# Mutations in a nanobody modelled against a DivIVA domain-containing protein

Target, a DivIVA domain-containing protein from Saccharothrix: MSFTSHAGKVRDPTLPHAHRVSALKSCVQLYHPLGFQETLEFLRTTAGRFERDENALLAALEVLEQSRAAWQAAVAEYAERRRAEKRAGSRVPREPNPYRPTRWYG

Starting nanobody (VHH), numbered sequentially along the chain: QVQLQESGGGLVQAGGSLRLSCAASGRTSIIFLMGWFRQAPGKEREFVATVRWRSGRTVYADFVKGRFTLSRDNAKNMVYLQMNSLKPEDTAVYYCGALVLLFTTSDAKYFNYWGQGTQVTVSS

Backbone model:
Amino acid sequence: MSFTSHAGKVRDPTLPHAHRVSALKSCVQLYHPLGFQETLEFLRTTAGRFERDENALLAALEVLEQSRAAWQAAVAEYAERRRAEKRAGSRVPREPNPYRPTRWYG
Amino acid sequence: QVQLQESGGGLVQAGGSLRLSCAASGRTSIIFLMGWFRQAPGKEREFVATVRWRSGRTVYADFVKGRFTLSRDNAKNMVYLQMNSLKPEDTAVYYCGALVLLFTTSDAKYFNYWGQGTQVTVSS
């Protein structure tokens, strides 16, 4: 199941709150820039007690989505720079890819 | 929602040291990264160093070459930039920035809040 599909479940008010929280954790399983546990803890600190509070749950999802969108945009920008560098004859990247998954933690 | 105030700038001779401070206030619980950037006249704002607010993990620009050390005190909502072995080319306005997006970057365009800046002048 995709990130977007799980995010839809988080936003679905017809589901029990516990199921919506599980869907948020599934979103984090698919995108965890600090690792699974630290990403969840950051969401709790930033958005509040999403296990108990619907507004905190929706805010946590928004924080995670904004992060994922920024990461996706940054990867696309790096890829475009690399294509331009290759067109100009550079065989070695001017910068290493700063957005590879191993760089999420750093 | 977050306010930043820099201090510690001044005039110093080459080879000297300065310590910059940045005080954060407001909704500091939402901060993910704090960082220092600098801007010389006619140039773009340049990355110096960032620290992850909770973990303390730091990243430095290559030109730093071990001369600067970034540290933080979360109890006081402070970050510090210890600048040693200063050179005339370090002359700039130094800005403290805060990023509230869960995204590790050195790119200034992602930083949400900025201080007013503090001038550092290194004479030869």
């Amino acid at each position: 199941m995709s990130f977007t599909s799980h995010a839809g479940k988080v936003r679905d008010p017809t589901l029990p709150h516990a199921h919506r929280v599980s869907a948020l954790k599934s979103c984090v399983q698919l995108y965890h820039p600090l690792g699974f546990q630290e990403t969840l803890e950051f969401l709790r600190t930033t958005a509040g007690r999403f296990e108990r509070d619907e507004n905190a749950l929706l805010a946590a999802l928004e924080v995670l989505e904004q992060s994922r969108a920024a990461w996706q945009a940054a990867v696309a920008e790096y890829a475009e720079r690399r294509r331009a560098e290759k067109r100009a004859g550079s065989r070695v990247p001017r910068e290493p890819n700063p957005y590879r998954p191993t760089r999420w933690y750093g | 929602q977050v306010q930043l105030q820099e201090s510690g700038g001044g005039l110093v001779q080459a080879g000297g040291s300065l310590r910059l401070s940045c005080a954060a206030s407001g909704r500091t619980s939402i901060i993910f990264l704090m960082g220092w950037f600098r801007q010389a006249p006619g140039k773009e704002r340049e990355f110096v160093a960032t620290v992850r607010w909770r973990s303390g993990r730091t990243v430095y620009a290559d030109f730093v070459k071990g001369r600067f050390t970034l540290s933080r005190d979360n109890a006081k909502n402070m970050v510090y930039l210890q600048m040693n072995s200063l050179k005339p080319e370090d002359t700039a306005v130094y800005y403290c920035g805060a990023l509230v997006l869960l995204f590790t970057t050195s790119d200034a365009k992602y930083f949400n809040y900025w201080g007013q800046g503090t001038q550092v002048t290194v004479s030869s």

Every structure and binding outcome described here was computed, and none was measured experimentally.

## 1. p.Phe32Leu

Phe32, in the nanobody's CDR1, lay against target Leu34 and Phe42. Replacing it with leucine was computed to be strongly unfavorable, and the starting design remained the reference. No reliable binding pose emerged. Leucine is hydrophobic too, but probably lacked the broad, flat ring needed to cover these two nonpolar side chains.

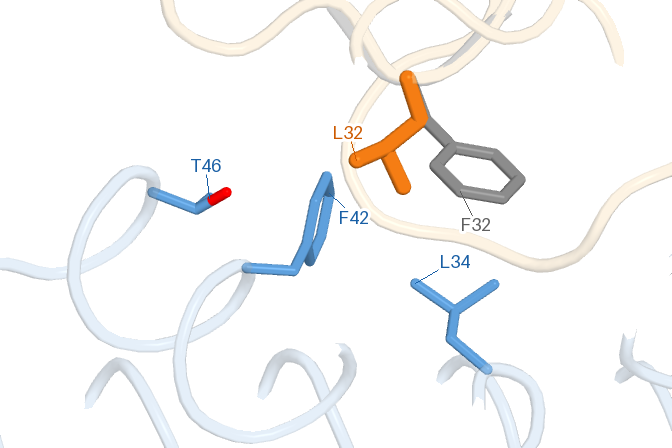
p.Phe32Leu overlaid on the reference pose, with the old side chain in gray, the new one in orange, and target Leu34, Phe42 and Thr46 in blue. Dashes in these pictures mark polar contacts in a single prediction; only those that persist from model to model count as bonds in the text.

## 2. p.Thr105Asp

Thr105 in CDR3 only grazed target Tyr99. The aspartate design was far inferior by the score and was discarded. It could not be placed on the target with confidence. So light a contact hardly explains the loss, although a charge may have been costly here, or threonine's branched side chain may have helped shape the loop.

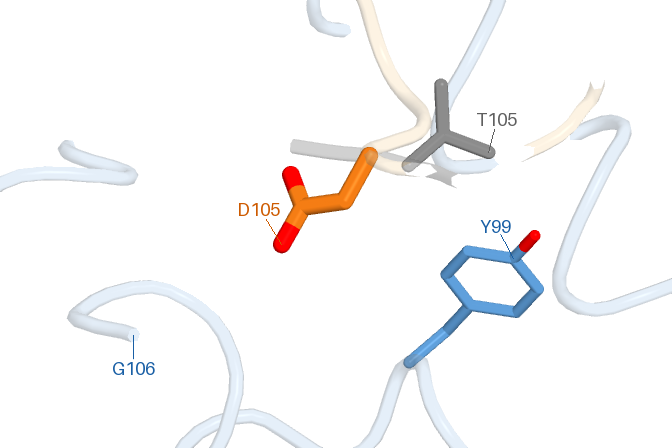
p.Thr105Asp overlaid on the reference pose, near target Tyr99 and Gly106.

## 3. p.Ser29Asp/p.Thr104Pro

Ser29 in CDR1 brushed target Thr45 and Thr46, and Thr104 in CDR3 brushed target Tyr99. Together, the two mutations were computed to be favorable, and this design became the reference.

Asp29 had no consistent target contact, whereas Pro104 settled against target Pro33 and Leu34. The neighboring nanobody residue, Phe103, lost its contact with target Ala74. Proline offers a nonpolar ring and restricts the backbone, so it may have both extended the hydrophobic interface and steadied CDR3. Neither mutation was tested alone, however, so the gain belonged to the pair.

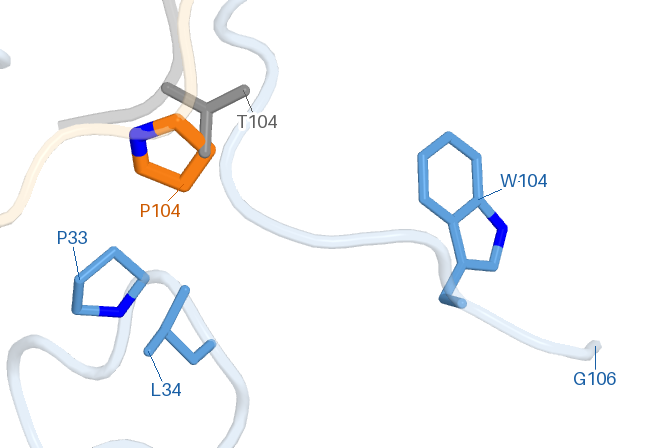
p.Thr104Pro with target Pro33, Leu34, Trp104 and Gly106.

## 4. p.Arg52Lys/p.Leu101Asn

Arg52 in CDR2 formed a salt bridge with target Glu38, while Leu101 in CDR3 rested on target Gln66. By the score, the double mutant fell far below the reference, which was retained.

Its binding pose was uncertain. Lysine preserves the positive charge but lacks arginine's reach and its flat, multiply hydrogen-bonding tip. Asparagine puts a polar amide where leucine offered a nonpolar surface. Either change, or both, could have caused the loss.

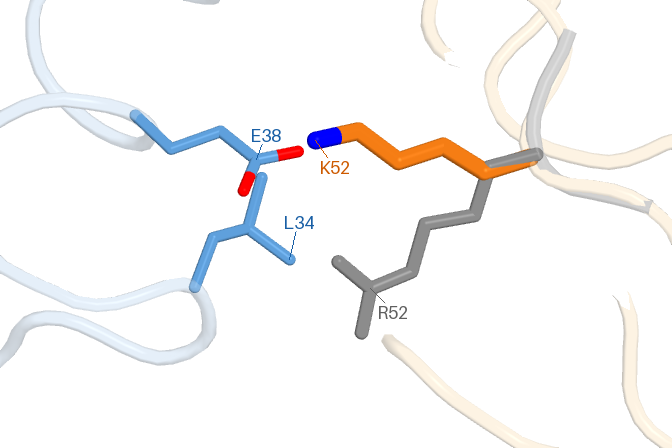
p.Arg52Lys overlaid on the reference pose, beside target Leu34 and Glu38.

## 5. p.Leu102Phe

Leu102 in CDR3 sat among target Pro33, Leu34, Phe42 and Ser67, and also made a backbone hydrogen bond to that serine. Phenylalanine here was computed to be highly unfavorable and was not kept. The prediction gave no dependable pose. With target residues on several sides, the site was probably fitted closely to leucine and ill suited to a larger, rigid ring.

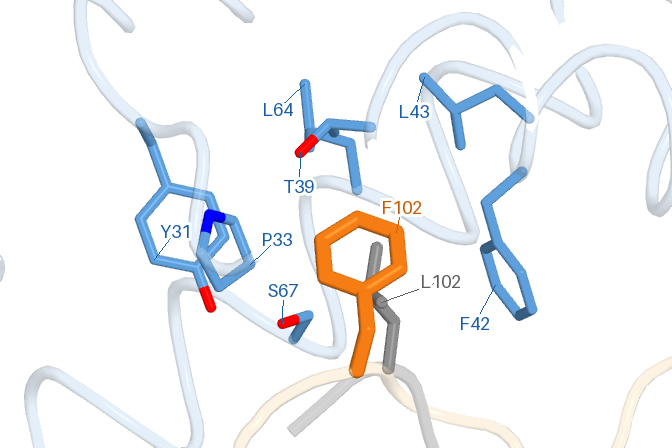
p.Leu102Phe among target Tyr31, Pro33, Thr39, Phe42, Leu43, Leu64 and Ser67.

## 6. p.Pro104Glu/p.Tyr110Asp

In CDR3, Pro104 lay on target Pro33 and Leu34, and Tyr110 lightly touched target Ala70, Ala74 and Glu77. The design with both acidic replacements was greatly inferior by the score, leaving the reference unchanged.

No convincing complex was obtained. Glu104 would have removed proline's backbone restraint and brought a charge to a nonpolar patch, while Asp110 might have been repelled by target Glu77. Their contributions could not be separated.

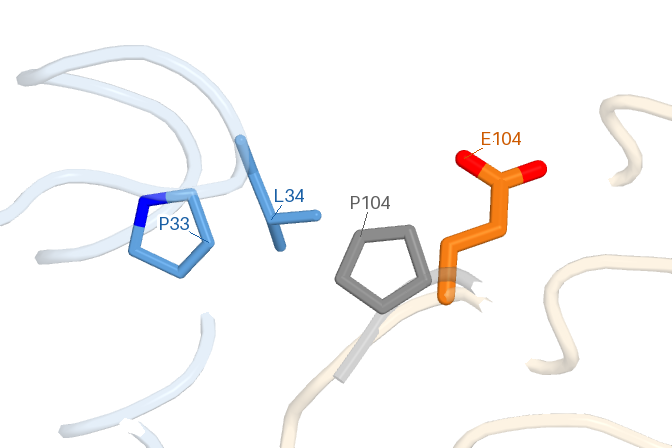
p.Pro104Glu overlaid on the reference pose, next to target Pro33 and Leu34.

## 7. p.Ile30Ser

Ile30 in CDR1 had leaned on target Thr46 in the starting design but had no persistent contact in the reference. Serine left the score essentially unchanged and was not adopted. It likewise stayed clear of the target, which suggested that the interface no longer relied on a hydrophobic side chain here.

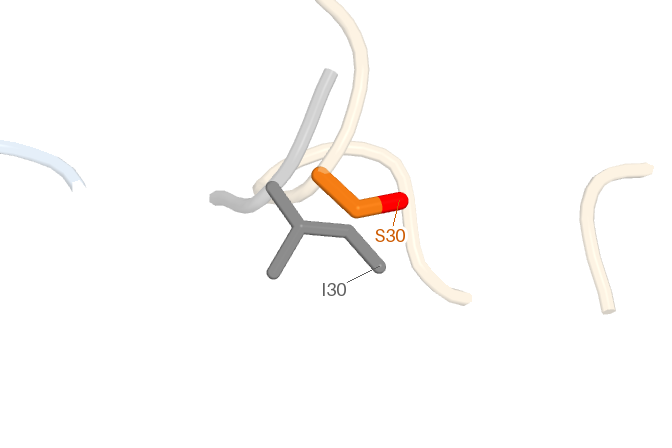
p.Ile30Ser, with no target residue near enough to be drawn.

## 8. p.Phe103Trp

Phe103 in CDR3 nestled against target Ala70, Trp71 and Tyr99. Enlarging it to tryptophan was computed to be severely unfavorable, so phenylalanine stayed. The mutant had no well-defined pose. Aromatic character alone was evidently insufficient, and the wider indole may not have fitted between the target's helix and the loop carrying its Tyr99.

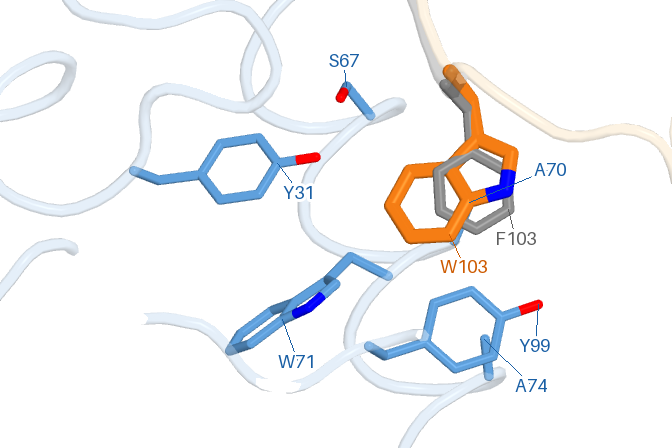
p.Phe103Trp overlaid on the reference pose, with target Tyr31, Ser67, Ala70, Trp71, Ala74 and Tyr99.

## 9. p.Val100Ala

Val100 in CDR3 made no lasting contact with the target. The alanine design was superior by the score and became the new reference. Ala100 did not engage the target either, so contacts did not explain the gain. A smaller, unbranched side chain may have let the adjoining nanobody residues 101 to 104 sit more comfortably.

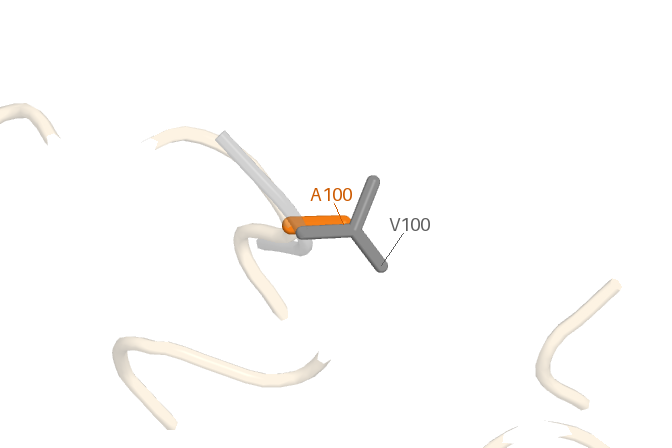
p.Val100Ala, with no target residue within drawing range.

## 10. p.Leu102Val/p.Pro104Leu

Nanobody Leu102 contacted target Pro33, Leu34, Phe42 and Ser67, and in this reference Pro104 rested on target Pro33. Changing both was computed to be strongly unfavorable, and neither mutation was carried forward.

Val102 preserved the backbone hydrogen bond to target Ser67 and still met Leu34 and Phe42, but no longer packed against Pro33 or Ser67. Leu104 touched target Leu34 instead of Pro33. The shorter valine may have underfilled its site, and losing proline may have loosened the loop, though neither effect was isolated.

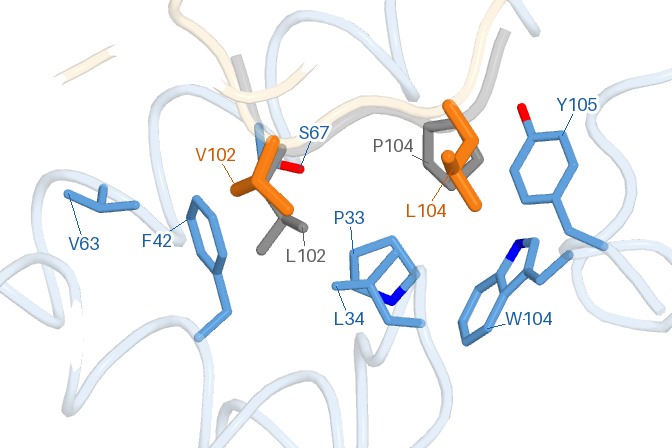
p.Leu102Val/p.Pro104Leu with target Pro33, Leu34, Phe42, Val63, Ser67, Trp104 and Tyr105.

## 11. p.Arg54Lys

Arg54 in CDR2 lay against target Thr45. Lysine proved superior by the score, and this design took over as the reference.

Lys54 packed against target Phe42 and formed hydrogen bonds to the Thr45 backbone and to Thr46. Since the charge was unchanged, the benefit probably came from geometry. Lysine's slender hydrocarbon chain could lie along the aromatic ring while its compact amino group reached nearby oxygen atoms.

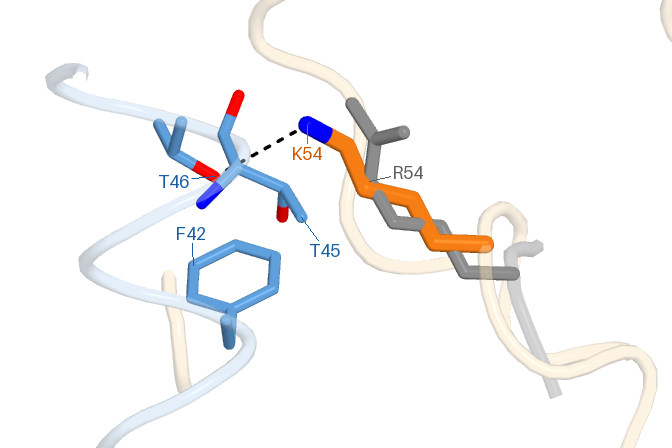
p.Arg54Lys with target Phe42, Thr45 and Thr46.

## 12. p.Thr58Glu

Thr58 in CDR2 had no regular partner on the target. Glutamate was computed to be about neutral, and the reference kept threonine. Glu58 also remained out of contact, so the added charge presumably faced solvent, where it had little influence.

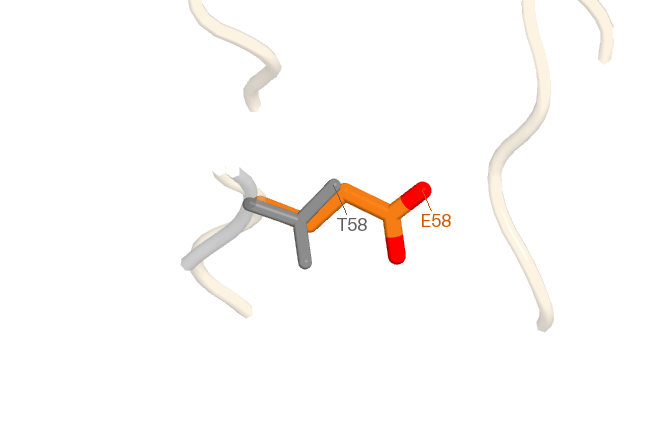
p.Thr58Glu, with no target residue close enough to appear.

## 13. p.Phe32Leu/p.Leu102Phe

Nanobody Phe32 and Leu102 shared target Leu34 and Phe42, with Leu102 also reaching Pro33 and Ser67. Swapping the two side chains gave a design far inferior by the score, and it was set aside.

As with each single mutation, no trustworthy pose was found. The exchange preserved overall composition, yet neither change compensated for the other. This suggested that each position required its own shape.

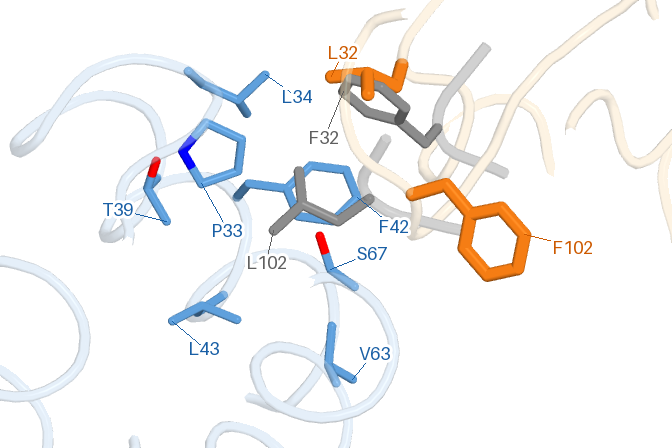
p.Phe32Leu/p.Leu102Phe with target Pro33, Leu34, Thr39, Phe42, Leu43, Val63 and Ser67.

## 14. p.Phe32Met/p.Tyr110Trp

Nanobody Phe32 covered target Leu34 and Phe42, while Tyr110 skimmed target Ala74, Glu77 and Tyr99. This pair of mutations was computed to be very unfavorable, and the reference stood.

Met32 retained both of phenylalanine's partners, Trp110 packed against target Ala70 and Ala74, and nanobody Arg52 gained a contact with target Leu34. However, nanobody Lys54 lost its contact with target Phe42 and both hydrogen bonds. One or both mutations may have shifted the nanobody enough to disengage Lys54, at a cost that the new packing did not repay.

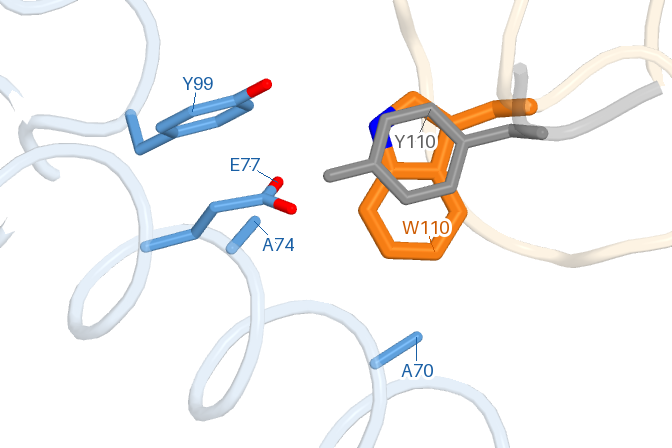
p.Tyr110Trp with target Ala70, Ala74, Glu77 and Tyr99.

## 15. p.Thr105Lys

In this reference, nanobody Thr105 had no sustained target contact. The lysine design was inferior by a wide margin in the score and was dropped. Its placement on the target was unresolved. Because aspartate had fared similarly, the sign of the charge was unlikely to be the cause. Contacts offered no explanation, but a small, neutral, branched residue may have suited the CDR3 conformation.

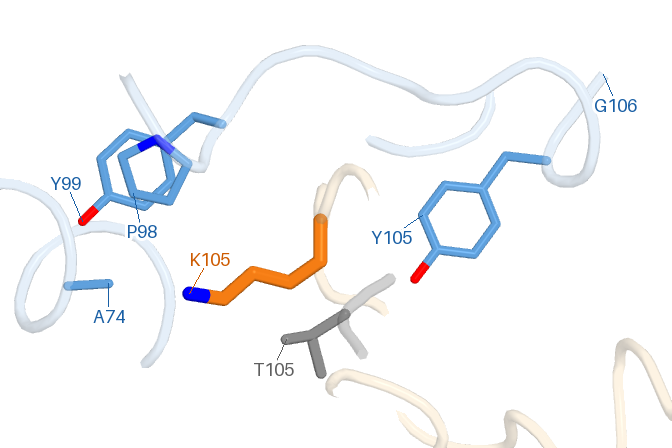
p.Thr105Lys near target Ala74, Pro98, Tyr99, Tyr105 and Gly106.

## 16. p.Ser106Phe

Ser106 in CDR3 did not consistently touch the target. Phenylalanine was computed to be unfavorable, and serine was retained.

Phe106 found no stable partner, while nanobody Lys54 again lost its packing on target Phe42 and its hydrogen bonds to Thr45 and Thr46. The bulky ring may have altered the loop or the nanobody's approach, though the contacts did not reveal how the effect reached CDR2.

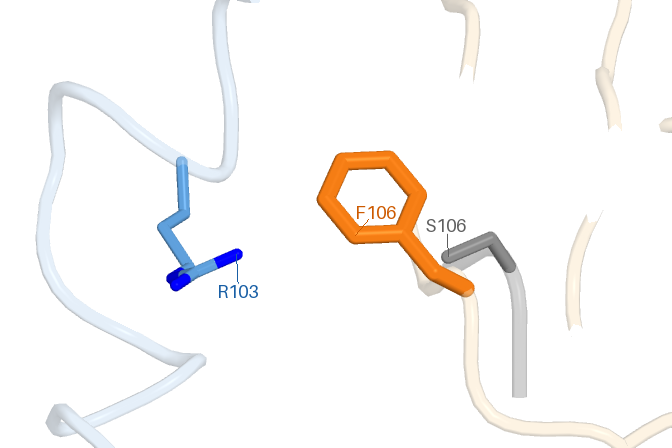
p.Ser106Phe near target Arg103.

## 17. p.Tyr110Ile

Nanobody Tyr110 made only glancing contacts with target Ala74, Glu77 and Tyr99. With isoleucine, the design was much inferior by the score and did not replace the reference. No credible pose was predicted. Those faint contacts did not account for so large a loss, and tyrosine may instead have supported CDR3 in a way that the other side chains tried could not.

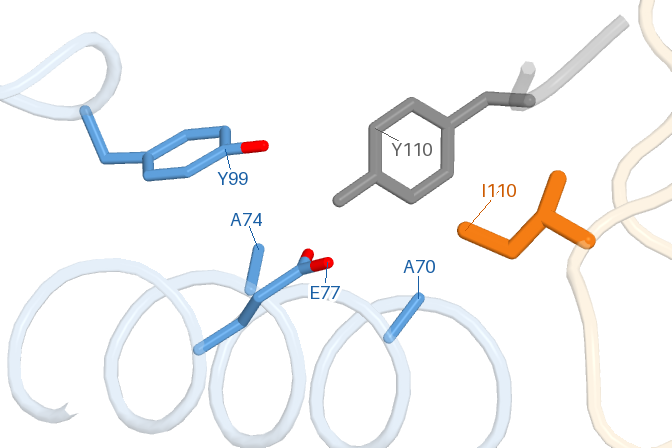
p.Tyr110Ile overlaid on the reference pose, with target Ala70, Ala74, Glu77 and Tyr99.

## The best design and what the target favors

The best design was design 11, carrying p.Ser29Asp/p.Arg54Lys/p.Val100Ala/p.Thr104Pro. It was far superior to the starting nanobody by the score, although its predicted interface was only moderately confident.

Its sequence: QVQLQESGGGLVQAGGSLRLSCAASGRTDIIFLMGWFRQAPGKEREFVATVRWKSGRTVYADFVKGRFTLSRDNAKNMVYLQMNSLKPEDTAVYYCGALALLFPTSDAKYFNYWGQGTQVTVSS

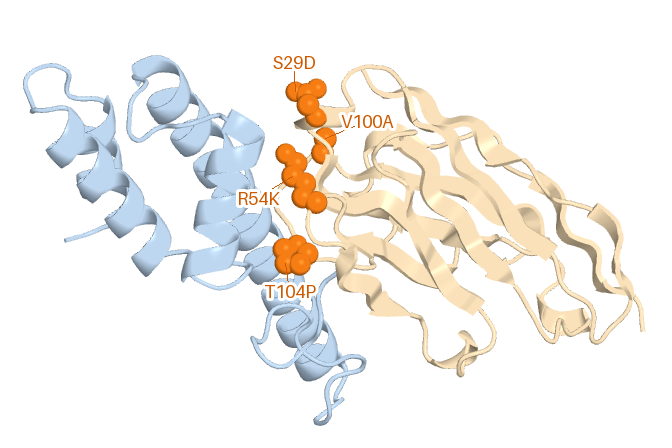
The whole final complex, with the target in pale blue, the nanobody in pale orange, and side chains that differ from the start as orange spheres.

The predictions favored a closely fitted hydrophobic center. Nanobody Phe32 and Leu102 shared target Leu34 and Phe42, with Leu102 also meeting Pro33 and making a backbone hydrogen bond to Ser67. Nanobody Phe103 lay against target Ala70, Trp71 and Tyr99. Flanking these, Leu101 covered target Gln66 and Ala70, and Pro104 covered target Pro33 and Leu34, although positions 101 and 104 were only ever changed alongside others.

Around this center, the modelled interface used basic side chains. Nanobody Arg52 and Lys109 formed salt bridges with target Glu38 and Glu77, respectively, though the value of neither was tested alone. At position 54, lysine was preferred to arginine, lying along target Phe42 and hydrogen-bonding to Thr45 and Thr46. Among nanobody residues with little or no contact, the predictions favored a small alanine at 100 and the original Thr105, Ser106 and Tyr110, while positions 30 and 58 tolerated the polar replacements tried.

The changes to avoid, according to these predictions, were resizing the nanobody's hydrophobic side chains at 32, 102 or 103, placing either charge at 105, adding bulk at 106, and giving up tyrosine at 110.